The target is an HpcH/HpaI aldolase/citrate lyase domain-containing protein from an Actinomycetes bacterium, possibly just one domain of it.

Target sequence: MGVLTPITVFGLIESSTAVVALINDSQIPSRVSRLALGMADLLHDLGVQTNTPGIFQDLAMASLVLASAVNTLSPPIASPHFTLRDSEGLRVSALRARSMGFGGQLCIHPEQIPVIKECFAVNADDQSWAQKVISHWNDLDNNKKGAIVVDGELVDEAMIKRARAILKLLA

The starting design is a 79-residue minibinder: MRESLPEDLKEALSELFEDLDDRKKLRVNIGPYFDENDVIVGDRSVELSGPITREDVEELAELIEEMDEDSDPVLIIVL

Predicted starting complex, target first:
């Protein structure tokens, strides 16, 4: 009696055709659990420089975030930082992707991992907040779960969803 | 708990590929860890072009079997 490990499948968006398909709400294959961005190939397809942020990069990134939300996928995975031994550039890239709603970043070398993990890490205050909110929520009668107050702050369904996402990251 | 057998893995991969259209690229990210939640790290990838063959499935199964037991594979398909 064996148990198969599930195979995780990401969908890589790396062409203008794929970005436009996301914008047009084309179906994502049901086996795909997350989207990932191939910025280098996308920008090559468009003839755009790969080392400068710009409107096409932002459009592609936003398209992945929007498509992930509409399809109830986990947050998307950002394109790699293609400059080795550049921790500051990598940090800038990772923090920007996080601020746009990405949940992680591809890398091209194991040396990039500690920086990426730091940039996407949940800080102690967010962890404490999420644990407190979920504990309070779980203690409530289901008939009272509309909005709650935690530490004097109103917490609604959107904040509960955010707290759950934070705890999922810590798992 | 039983370990996954190579034949079970090959069957799962074959079923996955039958369910997908002809994809020209496939990447298997294998590394010291892939953070399935927020950070994905691949220190090995395999790119496949053309129709996926039985030999391709067998090679992928072998690569996945060589992974650290604490790592989970991630297949990246080009959409």
């Amino acid at each position: 009696m064996g148990v198969l490990t599930p195979i995780t499948v990401f969908g890589l968006i790396e062409s203008s055709t794929a970005v436009v398909a996301l914008i047009n709400d084309s179906q994502i294959p049901s086996r795909v659990s997350r989207l990932a961005l191939g910025m280098a190939d996308l920008l090559h397809d468009l003839g755009v420089q790969t080392n400068t942020p710009g409107i096409f990069q932002d459009l592609a990134m936003a398209s992945l975030v929007l498509a992930s939300a509409v399809n109830t996928l986990s947050p998307p995975i950002a394109s790699p930082h293609f400059t080795l031994r550049d921790s500051e550039g990598l940090r800038v890239s990772a923090l920007r992707a996080r601020s746009m709603g990405f949940g992680g970043q591809l890398c091209i070398h194991p040396e990039q991992i500690p920086v990426i993990k730091e940039c996407f890490a949940v800080n102690a205050d967010d962890q404490s907040w999420a644990q407190k909110v979920i504990s309070h929520w779980n203690d409530l009668d289901n008939n009272k779960k509309g909005a709650i107050v935690v530490d004097g702050e109103l917490v609604d369904e959107a904040m509960i969803k955010r707290a759950r996402a934070i705890l999922k990251l810590l798992a | 708990m039983r370990e996954s057998l190579p034949e079970d893995l090959k069957e799962a991969l074959s079923e996955l590929f039958e369910d997908l259209d002809d994809r020209k690229k496939l990447r298997v990210n294998i590394g010291p860890y892939f953070d399935e939640n927020d950070v994905i790290v691949g220190d090995r990838s395999v790119e496949l072009s053309g129709p996926i063959t039985r030999e391709d499935v067998e090679e992928l199964a072998e690569l996945i079997e060589e992974m650290d037991e604490d790592s989970d594979p991630v297949l990246i398909i080009v959409l």

The binder's fourth strand lies along target T8 to L12, hydrogen-bonding backbone to backbone. Its first helix rests against target L4, I7, V9 and R31, while its second strand reaches target F10, L106 and I116. None of these binders has been made or tested, so all structures and binding effects are predictions.

Each mutant is compared with the baseline, the best design so far. Residues are the binder's unless marked as the target's.

What happens with E36P and V78S? Loop residue E36 hydrogen-bonds through the backbone to target R34, and fourth-strand V78 packs against target E14.

Prediction: The pair is harmless, and the baseline stays. Proline keeps the backbone bond, while serine trades packing for a hydrogen bond to target E14, apparently an even exchange.

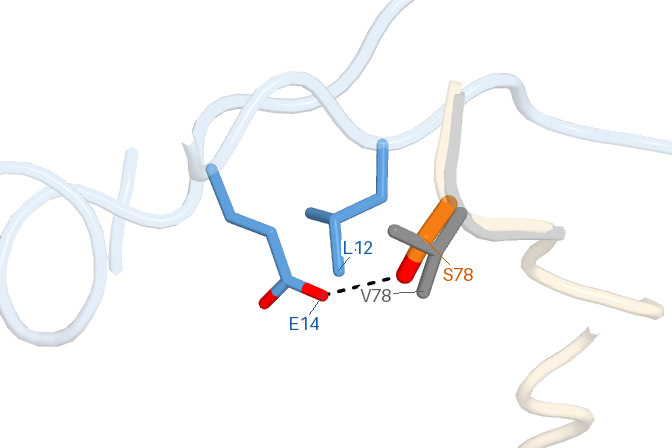
V78S near target L12 and E14, with the old side chain gray, the new one orange and target residues blue. Throughout, dashed lines are the polar contacts of just the one model drawn; the discussion ignores those that don't recur across predictions.

How do L16Q and L79G fare? L16, in the first helix, touches target V9 and R31. The terminal L79 nestles against target G11, I13 and P29 and shares a backbone bond with target L12.

Prediction: A large loss, with no reliable binding arrangement. Both changes remove hydrophobic contact surface, so either could be responsible.

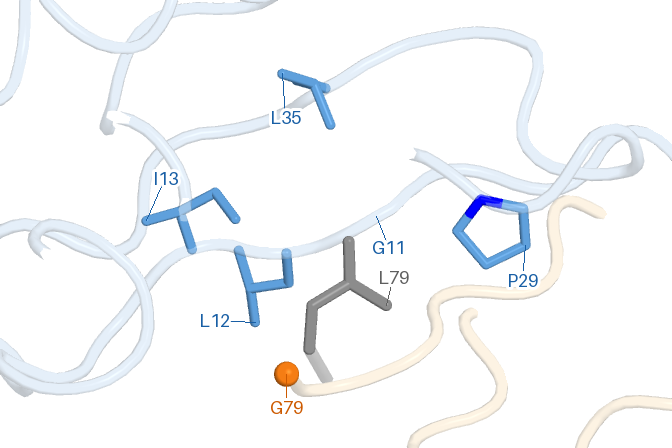
L79G near target G11, L12, I13 and P29.

What about L9A with D43N? First-helix L9 leans on target I7, and loop residue D43 grazes target P110.

Prediction: Binding is about the same. Alanine only brushes target L4 and I7, N43 makes no lasting contact, and V39 picks up target I113. The leucine's bulk seems dispensable.

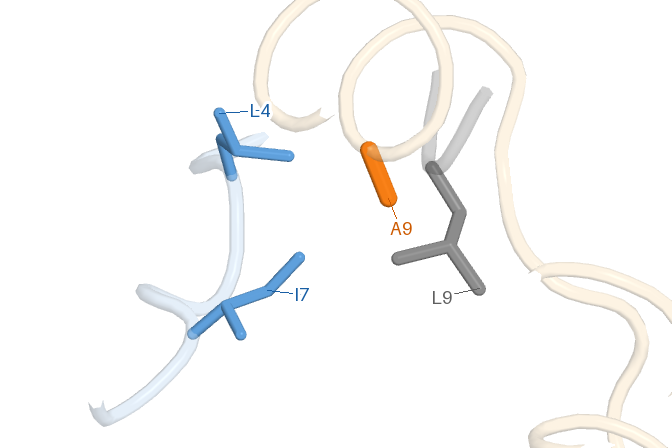
L9A beside target L4 and I7.

Where do R2G and I77T lead? R2, in the opening loop, has no steady partner. Fourth-strand I77 touches target V9 and forms backbone bonds with target F10 and L12.

Prediction: They are very harmful, leaving no dependable model of the complex. I77T is the likelier cause, since it puts a smaller, polar side chain in the middle of the paired strand.

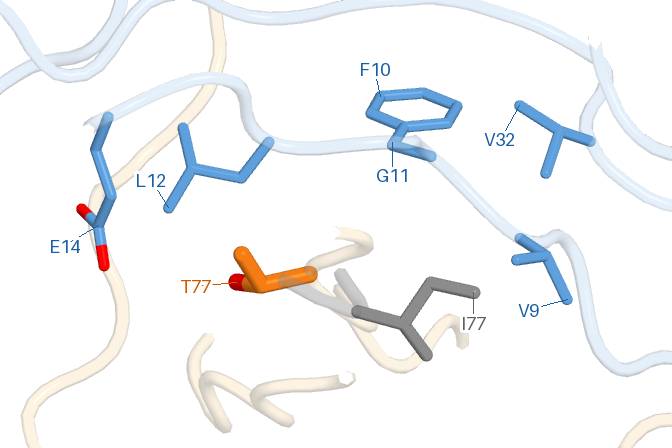
I77T near target V9, F10 and L12.

How does the first helix take D8E and L16I? D8 contacts target L4, and L16 contacts target V9 and R31.

Prediction: Neither gain nor loss. E8 skims target V3 and L4, while I16 keeps both partners and adds target I7. Isoleucine probably supplies the same hydrophobic cover as leucine.

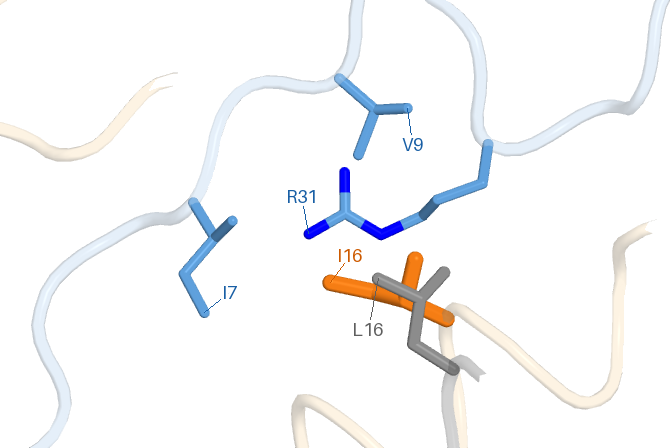
L16I with target I7, V9 and R31.

What follows from R23Q and I40E? Loop residue R23 has no regular target contact, whereas second-strand I40 sits against target F10 and L106.

Prediction: This mutant is harmless, though the binder shifts. Neither new residue holds the target, and V41 loses target C107. The contacts do not explain why this costs so little.

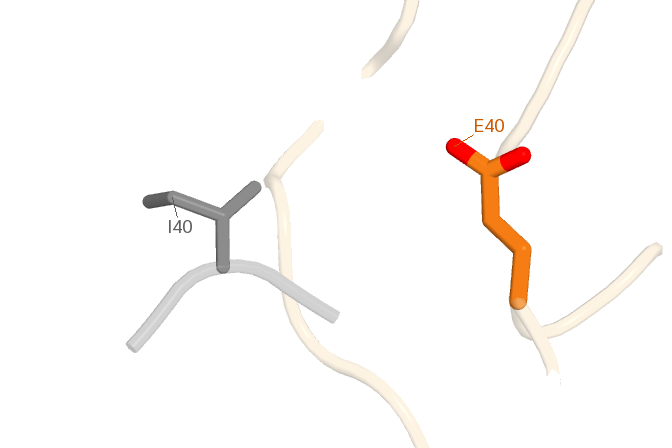
I40E, with the old binder overlaid on the new pose.

What do A12I and I40L do? First-helix A12 only grazes target L4 and I7, and I40 lies on target F10 and L106.

Prediction: A gain, and both changes enter the baseline. I12 packs against target I7 and R31, while L40 settles on target C107, H109 and P110. D19 and L20 reach target P29, and P73 replaces L13 against target I7. Fuller hydrophobic packing probably helps, though the credit cannot be divided.

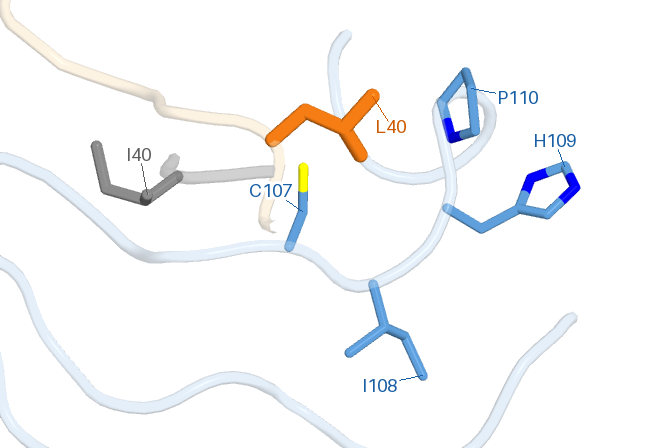
L40 by target C107 to P110, with the old binder overlaid to show I40L.

How about L5N and L79A? L5, in the first helix, brushes target I7, while L79 lies against target G11, I13 and P29.

Prediction: The loss is large, and no convincing pose emerges. L5 contributes little contact, so suspicion falls on L79A. Alanine, like glycine, is probably too small for the space leucine fills.

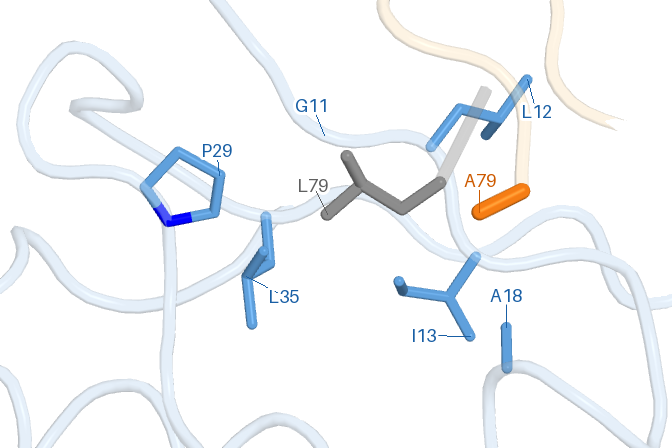
L79A near target G11, I13 and P29.

What comes of D35S and D38V? First-strand D35 just reaches target K117, and second-strand D38 lightly touches target Q105, I113, I116 and K117.

Prediction: A large gain, and the baseline adopts both. S35 remains peripheral, but V38 packs against target I113, I116 and K117, and Y33 gains a hydrogen bond to target R34. Valine probably suits this largely hydrophobic helix face better than a charged aspartate, although it is not tried alone.

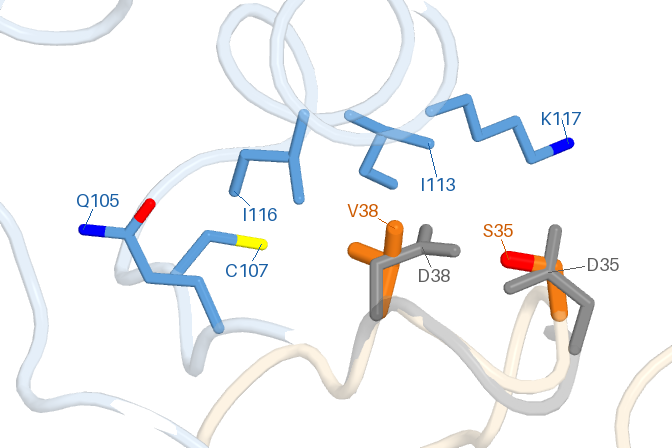
D38V and D35S near target I113, I116 and K117.

How do V78H and L79K affect the binder's tail? V78 touches target E14, and L79 packs against target G11, I13 and P29.

Prediction: They are very harmful. H78 touches target L12 and hydrogen-bonds to target E14, while K79 makes backbone bonds with target L12, E14 and S15. However, the leucine's packing disappears, as do contacts from D19, I76 and I77. The added polar bonds apparently cannot replace hydrophobic burial.

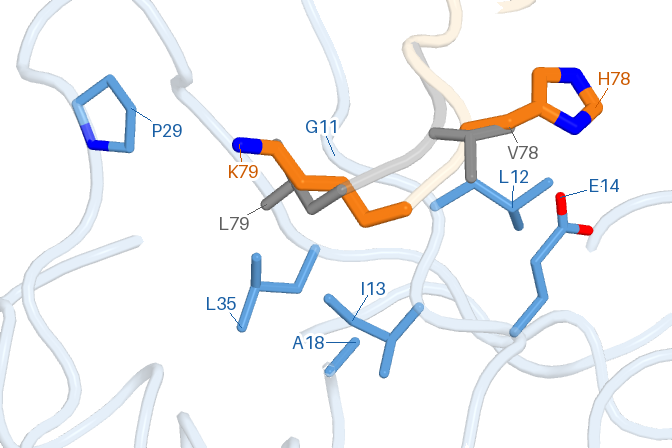
L79K and V78H near target L12, I13, E14 and P29.

What is the effect of E15F and L40F? First-helix E15 packs and forms a salt bridge with target R31, while L40 covers target C107 to P110.

Prediction: Binding suffers a large loss. F40 keeps the same neighbors, and F15 touches target S30 and R31 but cannot form a salt bridge. The missing charge pair may be responsible, or the ring at position 40 may fit poorly.

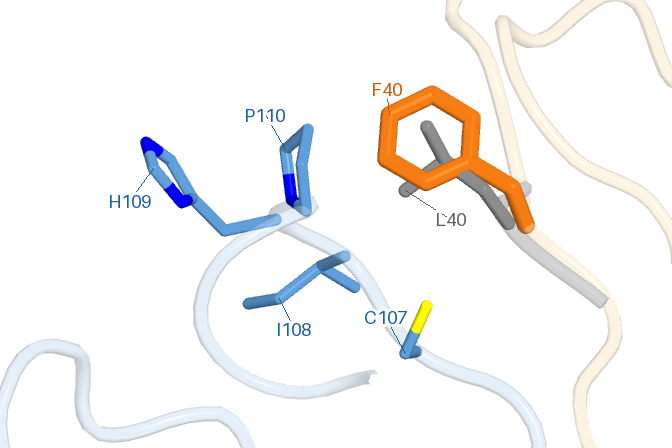
L40F against target C107 to P110.

Where do Y33I and V78S leave the design? First-strand Y33 lies on target T8 and F10 and hydrogen-bonds to target R34. V78 touches target E14.

Prediction: The pair is helpful and joins the baseline. I33 hardly reaches target F10, which I76 also leaves, and S78 hydrogen-bonds to target E14. R27 gains a salt bridge with target D41, and V39 a backbone bond with target Q105. Since V78S appeared earlier in a neutral mutant, the smaller residue 33 may be letting the binder settle differently.

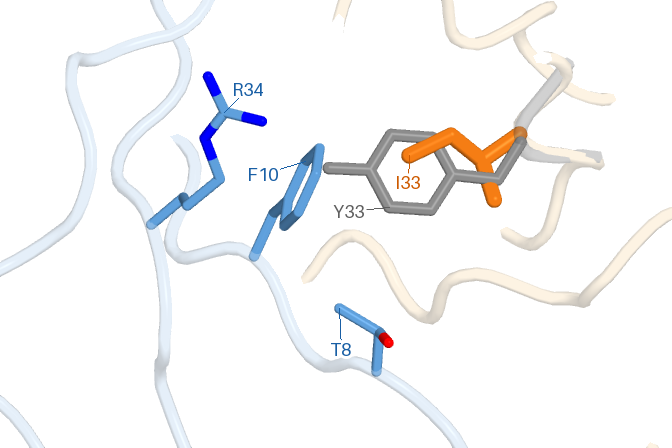
Y33I near target T8, F10 and R34.

What about D68A and D72N? Neither loop residue D68 nor fourth-strand D72 has a steady target contact.

Prediction: A large loss. The replacements also lack steady contacts. N37 moves from target F120 toward target R34 and G103, and V39 loses its bond with target Q105. The effect seems indirect, and the contacts leave its cause unclear.

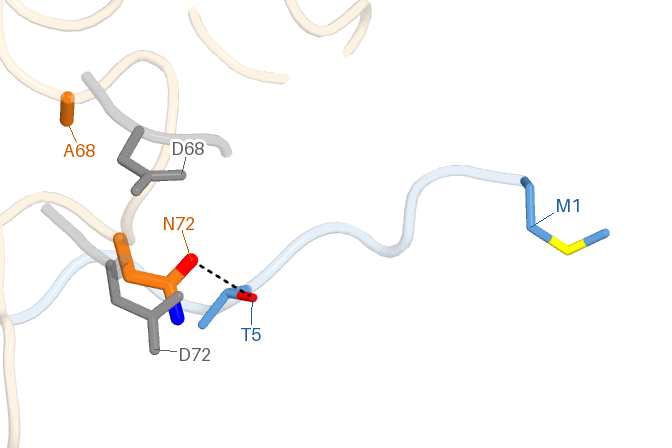
D72N and D68A with target M1 and T5.

How do D8E and E36P behave together? D8 now has no lasting partner, and E36 makes its backbone bond to target R34.

Prediction: They are harmless, and the baseline stands. E8 touches target I7 and bonds to its backbone, perhaps offsetting the loss of V39's bond with target Q105. P36 again keeps the link to target R34.

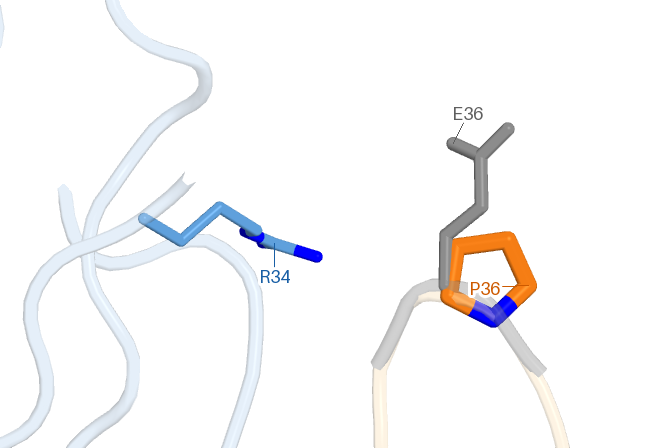
E36P beside target R34.

What happens with S4A and D21P? First-helix S4 skims target L4, and loop residue D21 has no steady contact.

Prediction: There is no real difference. Neither replacement engages the target, consistent with both positions lying outside the main interface.

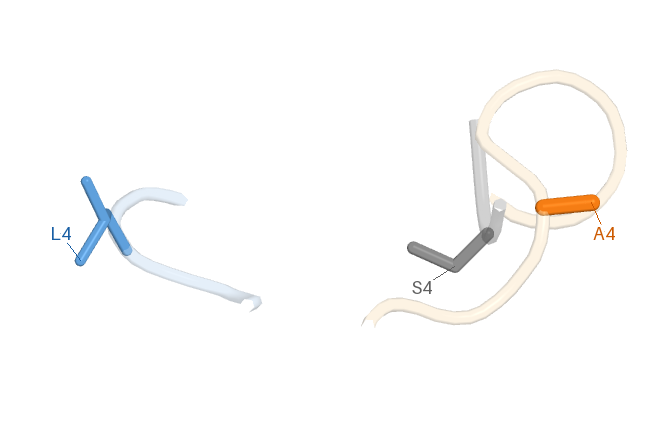
S4A near target L4.

How do R2M and L9R fare? R2 now brushes target T5, and L9 rests on target I7.

Prediction: This mutant is very harmful. M2 makes no stable contact, while R9 keeps target I7 and bonds to the backbone of target T5. D8 and L13 gain packing, but E11 loses its salt bridge with target R31, and D19 leaves target P29 and S30. Unlike a small alanine, a long, charged arginine may displace the helix.

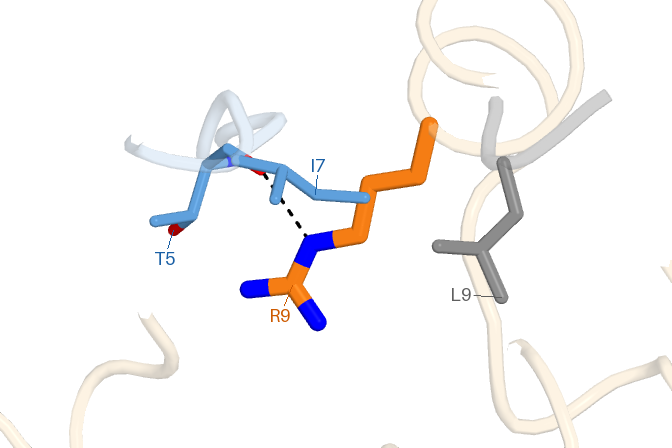
L9R near target T5 and I7, with the old binder overlaid on the new pose.

What follows from L9P and F34W? L9 contacts target I7, and first-strand F34 contacts target I113.

Prediction: The result is a large loss. W34 keeps its partner, P9 has none, and E7 replaces E11 in pairing with target R31. I33 and I76 gain some packing. Proline probably distorts the helix, though the bulkier tryptophan may also contribute.

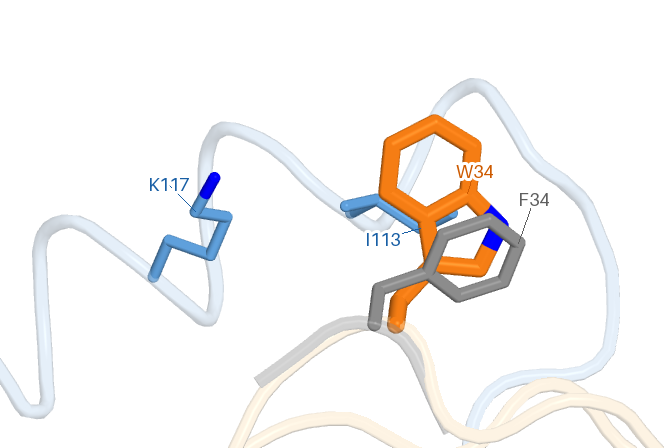
F34W near target I113 and K117.

What do L20F and I76F bring? Loop residue L20 touches target P29, and fourth-strand I76 touches target L12.

Prediction: A large loss. F20 keeps target P29 and F76 spreads across target F10, L12, A36 and L106, but V39 loses its bond with target Q105. The larger rings may crowd the interface despite the extra contact.

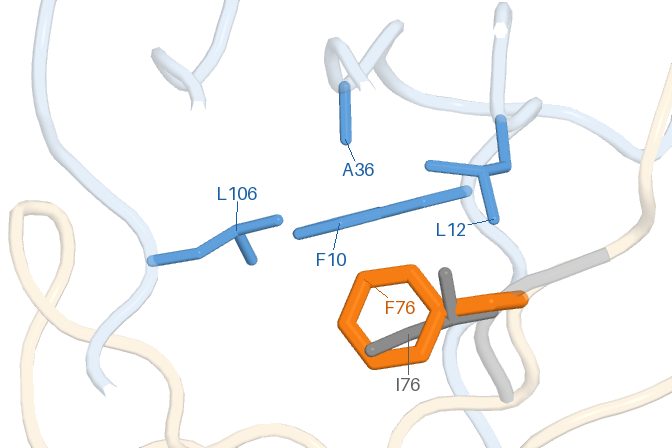
I76F among target F10, L12, A36 and L106.

The best design carries A12I, Y33I, D35S, D38V, I40L and V78S. It has a confidently modelled interface and a large predicted gain over the start.

Final sequence: MRESLPEDLKEILSELFEDLDDRKKLRVNIGPIFSENVVLVGDRSVELSGPITREDVEELAELIEEMDEDSDPVLIISL

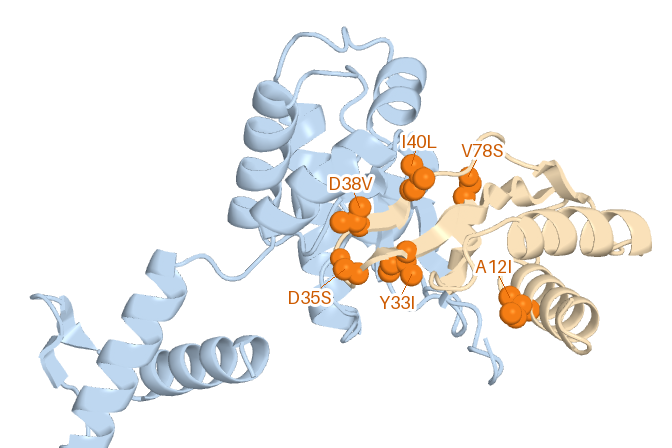
The final complex, with the target pale blue, the binder pale orange and side chains that differ from the start as orange spheres.

The predictions favor a binder that pairs backbones with two stretches of this target: L75, I77 and L79 along target T8 to L12, and N37, V39 and V41 along target Q105 to C107. They also favor aliphatic side chains at the main packing sites. These are I77 on target V9, L79 against target G11, I13 and P29, I12 on target I7, V38 on target I113 and I116, and L40 over target C107 to P110. Polar partners complete the modelled interface, with E11 and E15 meeting target R31, R27 meeting target E14 and D41, and S78 meeting target E14.

Because changes come in pairs, individual blame is uncertain. Still, the predictions argue most consistently against shrinking L79 or making it charged. They also discourage threonine at 77, arginine or proline at 9, neutralizing D68 and D72 together, and the added aromatic bulk tried at 15, 20, 34, 40 and 76.